# Swapping side chains in a nanobody against a pentapeptide repeat protein

The target is a pentapeptide repeat-containing protein from Limosilactobacillus mucosae.

Target sequence: MALTQLTPVENWVEIINDNFSKVDLANLNWHRINGACTTLNGAKLAANDLYYANIGQAKLCLLEISGLQISSLTQGVEYFSVPANYSPSHVVSASLDQFSYTAETSFGGGNSFKVWSSVNFISYGNASMVWIHVDGGL

Starting nanobody: QVQLVESGGGLVQAGDSLRLSCAASGRTAGVFFYGWFRQAPGKERERVASIISATGITDYADSVKGRFTISRDNAKRTLYLQMNTLKPEDTAVYYCAAFRPLRGYYWGQGTQVTVSS

Modelled complex:
């Protein structure tokens, strides 16, 4: 059975759910890229892994990052990126797990992620993010 | 490693409700989705409901749509299955599961649900 061809659309939740219903996502051919992220603007990452599986011409991606450190944070600046051929085809955001302050990261275009914090630093940050990448898409 | 412990099973009558809980501990980073599976005697284990860890997107087997609801409380690291309008056909051992890409499934010990007619 052919999967629904994925395109850049505003309703990513319905697209993921439709494909989830049609295939056993656990049995996809998963791949791992250890250290897929590039740090920007002086950030450090202790670890990162990008997992992906092909669904038709698209990729279902899971990024796990841990130990993000930014000693002097400028709000909304990009601090890490993924390879362009694995980047989100839609907006993605996530909380960065913290003990004593709030922080988040979001994809705003290109292949890079912006960071925000209630303070002017990130002492360590962890996140897991899921997205769709569409090859040759819009 | 991820450890999963289910609770909340029991004996109920058709039409009743039950709520199952699954406490997750250990390393939960990298879990792509959590799910509830069930296995009736003489049958294969089947997926009942699942939830994608990072997005909260849910999916259900056709046999339970509209009756069962998967949910989670991230602060408590707990997964739930609310089972309404139970039928004798829902009788099974219910398992909590976590899936990590390339590592496979991690399972709890199971909790028995028995629905008498």
């Amino acid at each position: 059975m052919a999967l629904t061809q994925l395109t850049p659309v505003e309703n990513w939740v319905e697209i993921i759910n439709d494909n989830f219903s049609k295939v056993d996502l656990a049995n996809l051919n998963w791949h791992r890229i250890n250290g897929a992220c590039t740090t920007l603007n002086g950030a450090k990452l202790a670890a990162n892994d990008l997992y992906y599986a092909n669904i038709g011409q698209a990729k279902l991606c899971l990024l796990e990052i841990s130990g993000l450190q930014i000693s002097s944070l400028t709000q909304g600046v990009e601090y890490f990126s993924v390879p362009a051929n694995y980047s989100p085809s839609h907006v993605v955001s996530a909380s960065l797990d913290q003990f004593s302050y709030t922080a988040e990261t979001s994809f705003g275009g290109g292949n890079s992620f912006k960071v925000w914090s209630s303070v002017n630093f990130i002492s360590y940050g962890n996140a897991s993010m899921v997205w769709i990448h569409v090859d040759g898409g819009l | 490693q991820v450890q999963l412990v289910e609770s909340g099973g029991g004996l109920v009558q058709a039409g009743d409700s039950l709520r199952l809980s699954c406490a997750a501990s250990g390393r939960t980073a990298g879990v792509f989705f959590y799910g509830w599976f069930r296995q009736a005697p003489g049958k294969e284990r089947e997926r009942v409901a699942s939830i994608i860890s990072a997005t909260g997107i849910t999916d259900y087997a056709d046999s339970v749509k509209g009756r069962f609801t998967i949910s989670r409380d991230n602060a408590k690291r707990t997964l739930y299955l609310q089972m309404n309008t139970l039928k004798p056909e829902d009788t099974a051992v219910y398992y909590c599961a976590a899936f990590r890409p390339l590592r496979g499934y991690y399972w709890g010990q199971g909790t028995q649900v028995t629905v008498s007619s």

All structures and outcomes here are computed rather than measured, so real binding may differ.

## 1. Positions 32 and 54

Q: What happens if we change the binder's phenylalanine 32 to methionine in CDR1 and alanine 54 to glutamine in CDR2?

A: The variant is predicted to bind better and becomes the incumbent, the design we build on. Met32 keeps the old ring's contacts with target Trp30, Leu60, Leu62 and Val130, giving up Leu25. The longer Gln54 retains target Met129 and Val130 and reaches Ser128, which also gains a hydrogen bond from the backbone of binder Ala29. Either swap could be responsible.

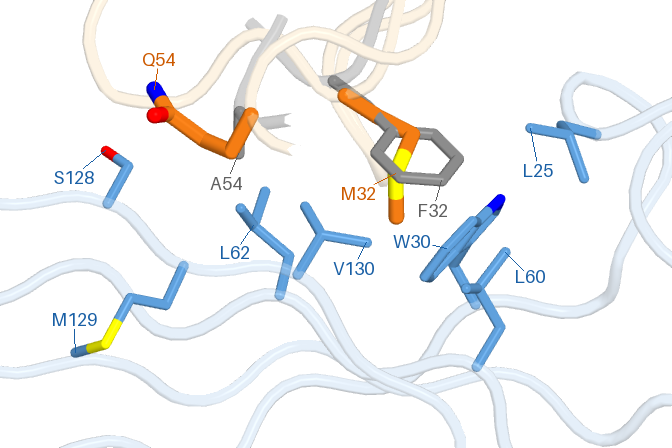
Phenylalanine 32 to methionine and alanine 54 to glutamine, with old side chains gray, new ones orange, and target residues including Trp30, Leu62, Ser128 and Val130 blue. Here and below, any dashes link polar atoms that lie close in one sampled model; the description keeps to bonds found in a majority of the models.

## 2. Position 99

Q: In CDR3, how does phenylalanine 99 to asparagine fare?

A: It is far inferior by the score, so the incumbent stays. Phe99 rests against target Ala26 and Trp30, whereas the variant cannot be placed reliably on the target. A small polar amide probably cannot cover that nonpolar patch as a ring does.

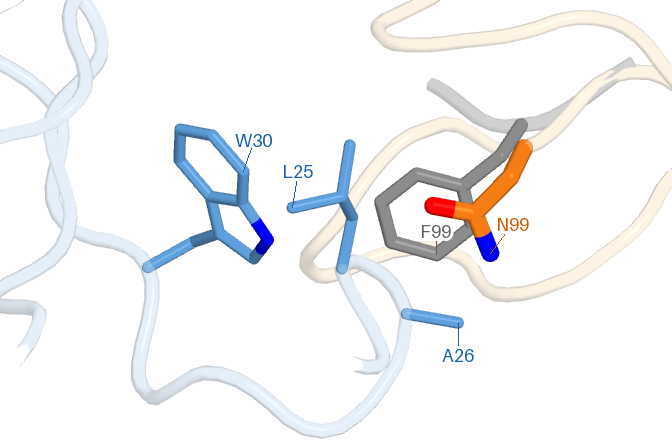
Phenylalanine 99 to asparagine, overlaid on the incumbent's pose beside target Leu25, Ala26 and Trp30.

## 3. Position 102

Q: Further along CDR3, what about leucine 102 to aspartate?

A: The swap is predicted to be very harmful and is dropped. Leu102 lies against target Trp30, His31, Arg32 and Tyr51; with aspartate, no dependable complex emerges. You might expect a salt bridge to that arginine, but losing nonpolar contact with the neighbouring rings likely matters more.

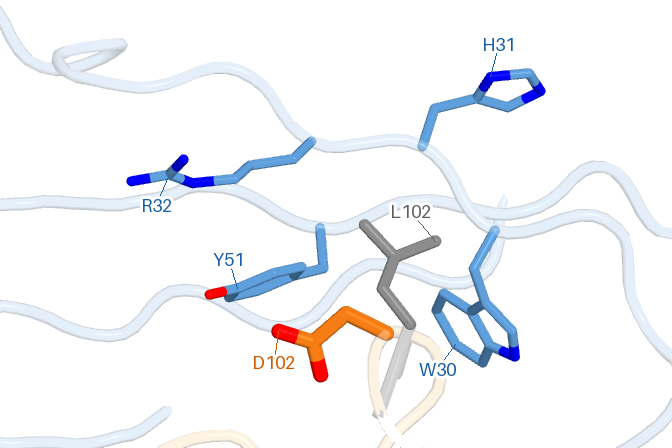
Leucine 102 to aspartate, superimposed on the incumbent's pose near target Trp30, His31, Arg32 and Tyr51.

## 4. Position 99

Q: Suppose we change CDR3's phenylalanine 99 to tyrosine. What do you expect?

A: This variant is predicted to bind far more weakly, and we keep phenylalanine. Its defined fit against target Ala26 and Trp30 gives way to an uncertain placement. Tyrosine adds only a hydroxyl, which suggests that the site lacks either room or a hydrogen-bonding partner for it.

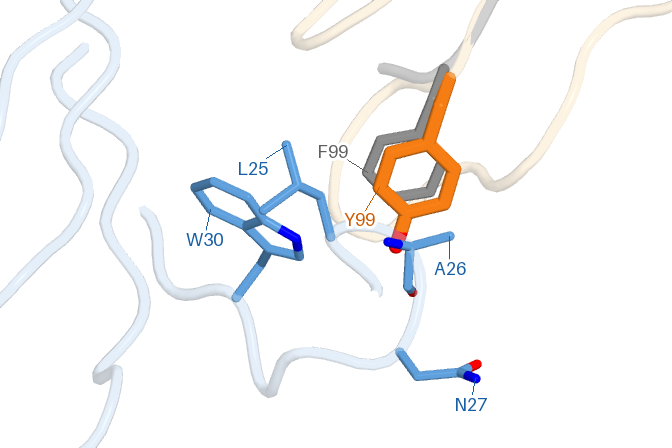
Phenylalanine 99 to tyrosine, laid onto the incumbent's pose with target Leu25, Ala26, Asn27 and Trp30.

## 5. Positions 58 and 101

Q: What comes of pairing threonine 58 to asparagine in CDR2 with proline 101 to isoleucine in CDR3?

A: By the score, the pair is far inferior, and neither swap is kept. Thr58 has no consistent partner, while Pro101 sits against target Trp30 and Tyr51. The variant has no trustworthy pose. Proline, which stiffens a loop and stacks well on aromatic rings, seems the costlier loss, though this pair cannot establish that.

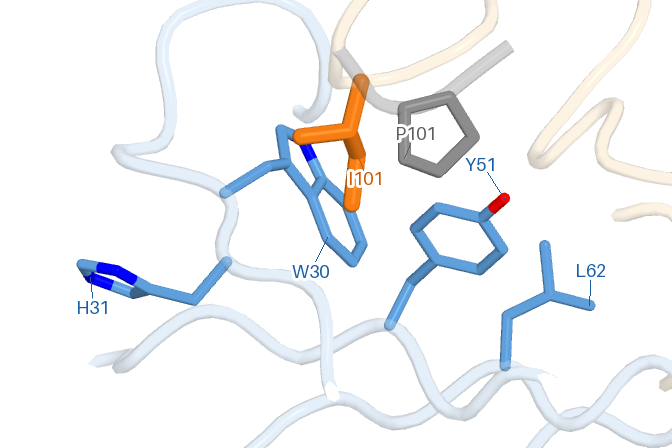
Proline 101 to isoleucine, overlaid on the incumbent's pose among target Trp30, His31, Tyr51 and Leu62.

## 6. Positions 54 and 57

Q: Within CDR2, how do glutamine 54 to tyrosine and isoleucine 57 to glutamine perform together?

A: The variant is predicted to bind much worse and is set aside. In the incumbent, Gln54 meets target Ser128, Met129 and Val130, and Ile57 grazes target Phe20. The new contacts cannot be resolved with confidence. Bulk at 54, polarity at 57, or both may be to blame.

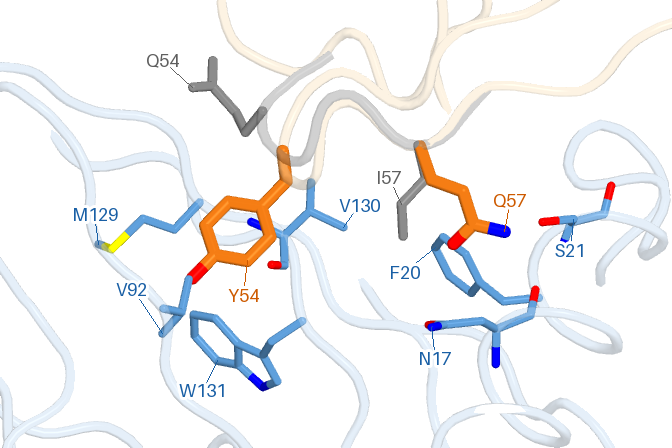
Glutamine 54 to tyrosine and isoleucine 57 to glutamine, placed on the incumbent's pose near target Phe20, Met129 and Val130.

## 7. Positions 33 and 57

Q: Now take phenylalanine 33 to leucine in CDR1 and isoleucine 57 to threonine in CDR2. Which way does it go?

A: Together they are predicted to be very harmful, leaving the incumbent in place. Phe33 covers target Leu25 and Ala26, and Ile57 just reaches target Phe20; the variant finds no convincing fit. Both side chains shrink, so lost nonpolar surface is a plausible cause.

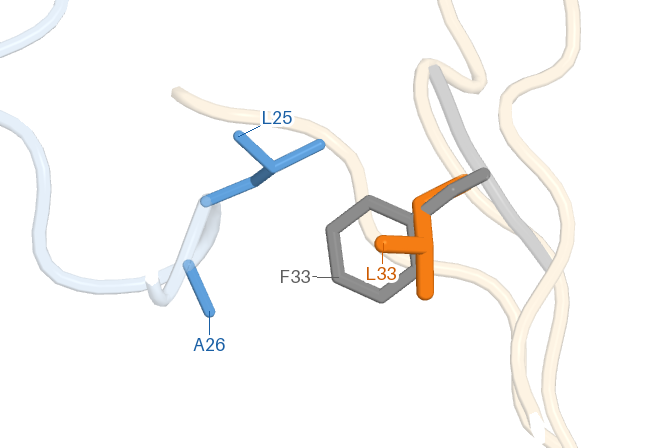
Phenylalanine 33 to leucine, superimposed on the incumbent's pose beside target Leu25 and Ala26.

## 8. Position 99

Q: What does phenylalanine 99 to glycine do in CDR3?

A: It is far inferior by the score and is discarded. No side chain remains to meet target Ala26 and Trp30, and the complex becomes uncertain. Taken with asparagine and tyrosine, this points to a need for a large, nonpolar side chain of closely matched shape.

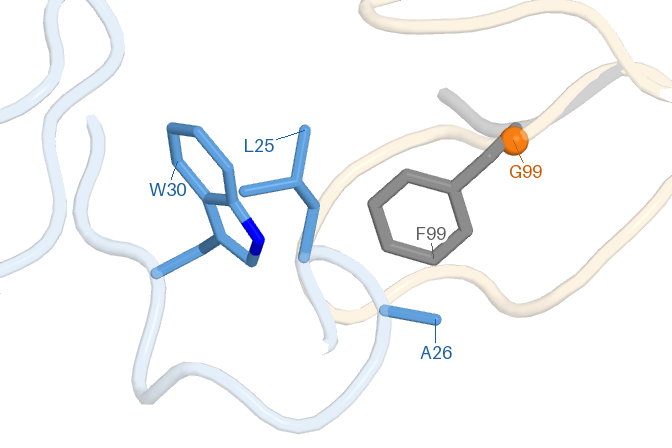
Phenylalanine 99 to glycine, laid onto the incumbent's pose near target Leu25, Ala26 and Trp30.

## 9. Position 57

Q: Back in CDR2, what is the effect of isoleucine 57 to tryptophan?

A: The variant is predicted to bind more tightly and takes over as incumbent. Where isoleucine only brushes target Phe20, Trp57 presses against Ile16, Asn17 and Phe20 in a helical stretch. Binder Ile52 also picks up target Leu60. The broad indole ring probably fills space that isoleucine leaves open.

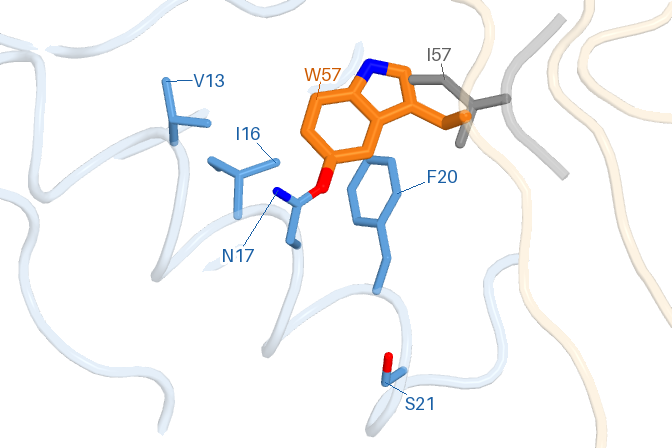
Isoleucine 57 to tryptophan, with target Val13, Ile16, Asn17, Phe20 and Ser21.

## 10. Positions 54 and 100

Q: How about glutamine 54 to aspartate in CDR2, along with arginine 100 to methionine in CDR3?

A: This combination is predicted to bind far worse, so neither swap carries forward. Gln54 touches target Met129 and Val130 and hydrogen-bonds to the latter's backbone, while Arg100 skims target Glu64. The variant cannot be positioned with confidence. Aspartate is shorter than glutamine and lacks its hydrogen-bond donor, and methionine removes a positive charge near an acid; either could matter.

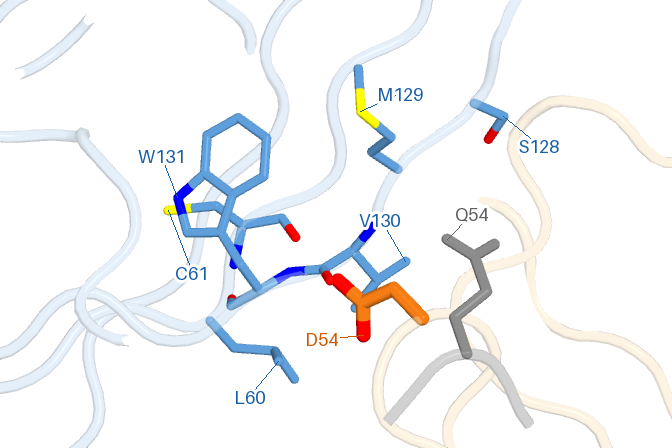
Glutamine 54 to aspartate, overlaid on the incumbent's pose near target Ser128, Met129, Val130 and Trp131.

## 11. Position 59

Q: What follows from changing aspartate 59 to valine in CDR2?

A: The swap is predicted to be helpful and joins the incumbent. Asp59 contacts target Ser21, and valine adds Phe20, whose ring likely prefers an uncharged neighbour.

Other contacts shift too. Binder Gln54 trades its hydrogen bond to the target's Val130 backbone for one to Ser128. Target Leu62 gains binder Pro101 but loses Met32, and binder Ile52 leaves target Leu60.

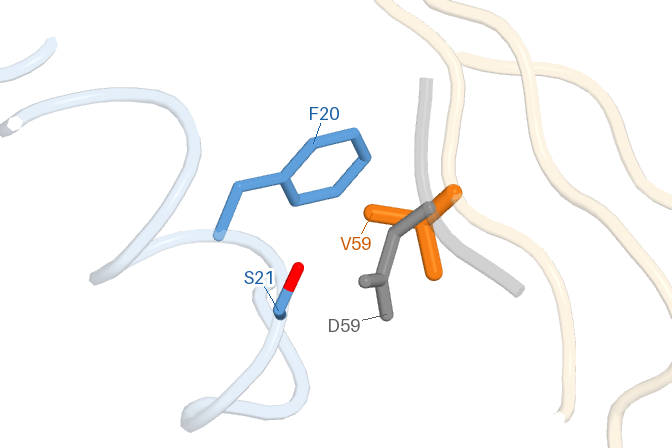
Aspartate 59 to valine, beside target Phe20 and Ser21.

## 12. Position 101

Q: How does CDR3's proline 101 to isoleucine behave on its own?

A: It is far inferior by the score, and proline stays. Isoleucine meets the same target residues, Trp30, Tyr51 and Leu62. The losses lie elsewhere: binder Leu102 lets go of target His31 and Arg32, and binder Met32 of target Val130. Proline's constrained backbone may therefore hold the loop in a shape that positions other side chains.

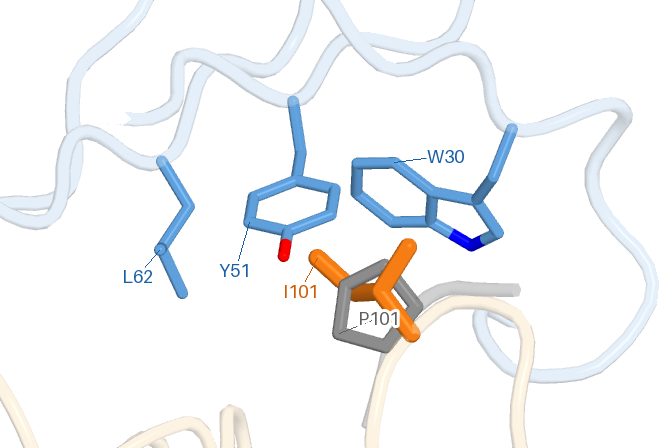
Proline 101 to isoleucine, with target Trp30, Tyr51 and Leu62.

## 13. Position 58

Q: Where does threonine 58 to phenylalanine, in CDR2, leave us?

A: The swap is predicted to be harmless but about neutral, and the incumbent is unchanged. Thr58 makes no lasting contact, whereas Phe58 forms a backbone hydrogen bond to target Asn17. That bond does not involve the ring, which may explain why the added bulk earns nothing.

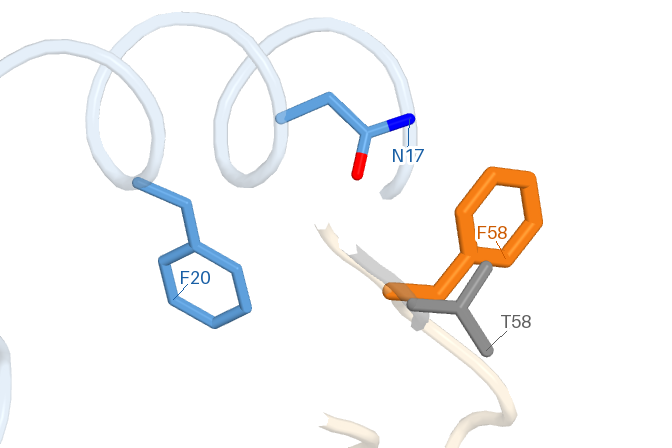
Threonine 58 to phenylalanine, near target Asn17 and Phe20.

## 14. Positions 58 and 101

Q: What if threonine 58 to methionine in CDR2 accompanies proline 101 to threonine in CDR3?

A: The variant is predicted to bind much more weakly and is not kept. Thr58 has no stable contact to lose, but Pro101 nestles against target Trp30, Tyr51 and Leu62. No reliable arrangement appears after the swaps. The single swaps at these positions cast suspicion on losing proline, although Thr101 is not tested alone.

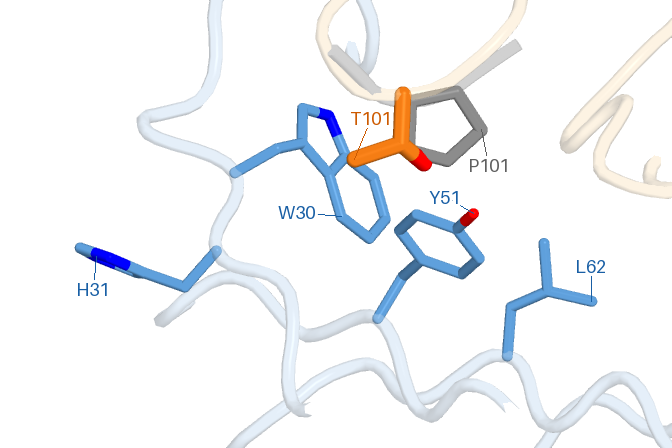
Proline 101 to threonine, placed on the incumbent's pose among target Trp30, His31, Tyr51 and Leu62.

## 15. Positions 33 and 50

Q: Consider phenylalanine 33 to tyrosine in CDR1 with serine 50 to lysine in CDR2. What is your guess?

A: The pair is predicted to be very harmful, and the incumbent holds. Phe33 leans on target Leu25 and Ala26, and Ser50 lightly touches target Phe20; the variant's placement is unclear. A hydroxyl and a long charged chain each arrive beside nonpolar surface, so either might disrupt the fit.

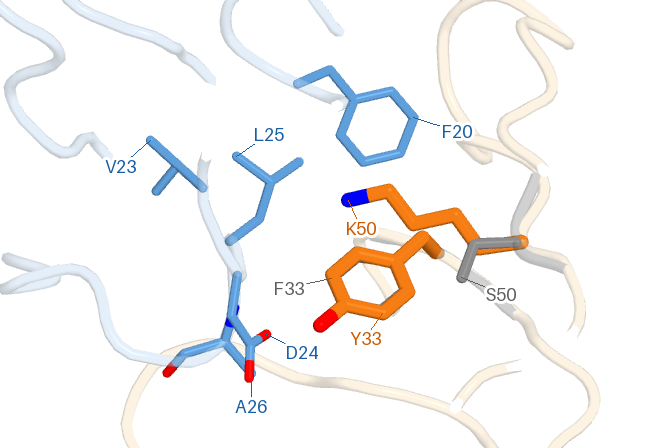
Phenylalanine 33 to tyrosine and serine 50 to lysine, overlaid on the incumbent's pose near target Phe20, Asp24, Leu25 and Ala26.

## 16. Positions 30 and 59

Q: What results from glycine 30 to tyrosine in CDR1 plus valine 59 to glycine in CDR2?

A: This variant is superior by the score, and both swaps are kept. The local contacts do not explain why. Gly30's backbone hydrogen bond to target Glu64 becomes a glancing touch from Tyr30. Val59's packing against target Phe20 and Ser21 fades to faint contact with these and Asn17.

Elsewhere, the binder's framework Arg47 gains hydrogen bonds to the backbone of target Phe20 and Ser21. Binder Met32 regains target Leu62, while binder Leu102 loses target His31. Glycine may make room for Arg47, but neither swap is isolated.

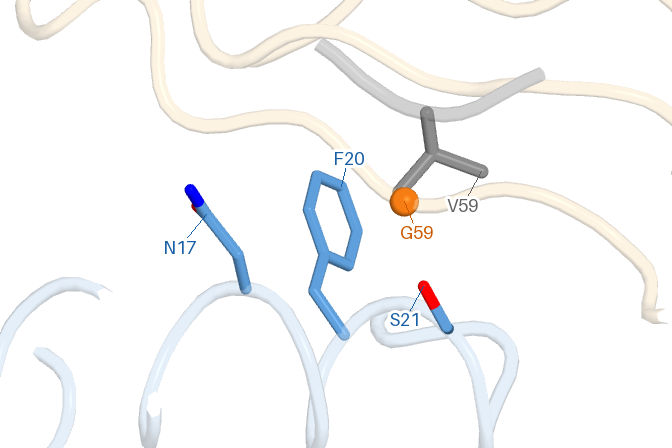
Valine 59 to glycine, beside target Asn17, Phe20 and Ser21.

## What the predictions favor

Variant 16 is the best overall and is predicted to bind far better than the starting nanobody, with a confidently modelled interface. It carries Tyr30, Met32, Gln54, Trp57 and Gly59.

Final sequence: QVQLVESGGGLVQAGDSLRLSCAASGRTAYVMFYGWFRQAPGKERERVASIISQTGWTGYADSVKGRFTISRDNAKRTLYLQMNTLKPEDTAVYYCAAFRPLRGYYWGQGTQVTVSS

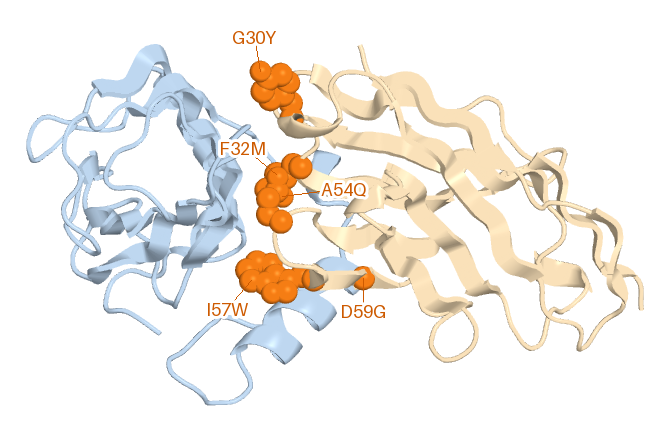
The whole final complex, with the target pale blue, the binder pale orange, and side chains that differ from the start as orange spheres.

The predictions favor a closely fitted, nonpolar CDR3 around target Trp30: phenylalanine at binder position 99, proline at 101 and leucine at 102. In CDR1, Met32 and Phe33 extend that cover over the target's Leu25, Leu60 and Leu62, though the evidence for them comes from paired swaps.

In CDR2, they favor a large aromatic at 57, where tryptophan ends up against target Trp12, Ile16, His90 and Ile132. Binder Gln54 offers a neutral amide to target Ser128. Binder position 59 seems to suit a small, uncharged residue, and 58 tolerates phenylalanine without benefit.

They argue against adding polarity or removing the side chain at binder position 99, replacing Pro101, or putting an acid at 102. Less certainly, because the swaps come in pairs, they also disfavor leucine or tyrosine at 33, lysine at 50, tyrosine or aspartate at 54, and smaller polar residues in place of the nonpolar bulk at 57.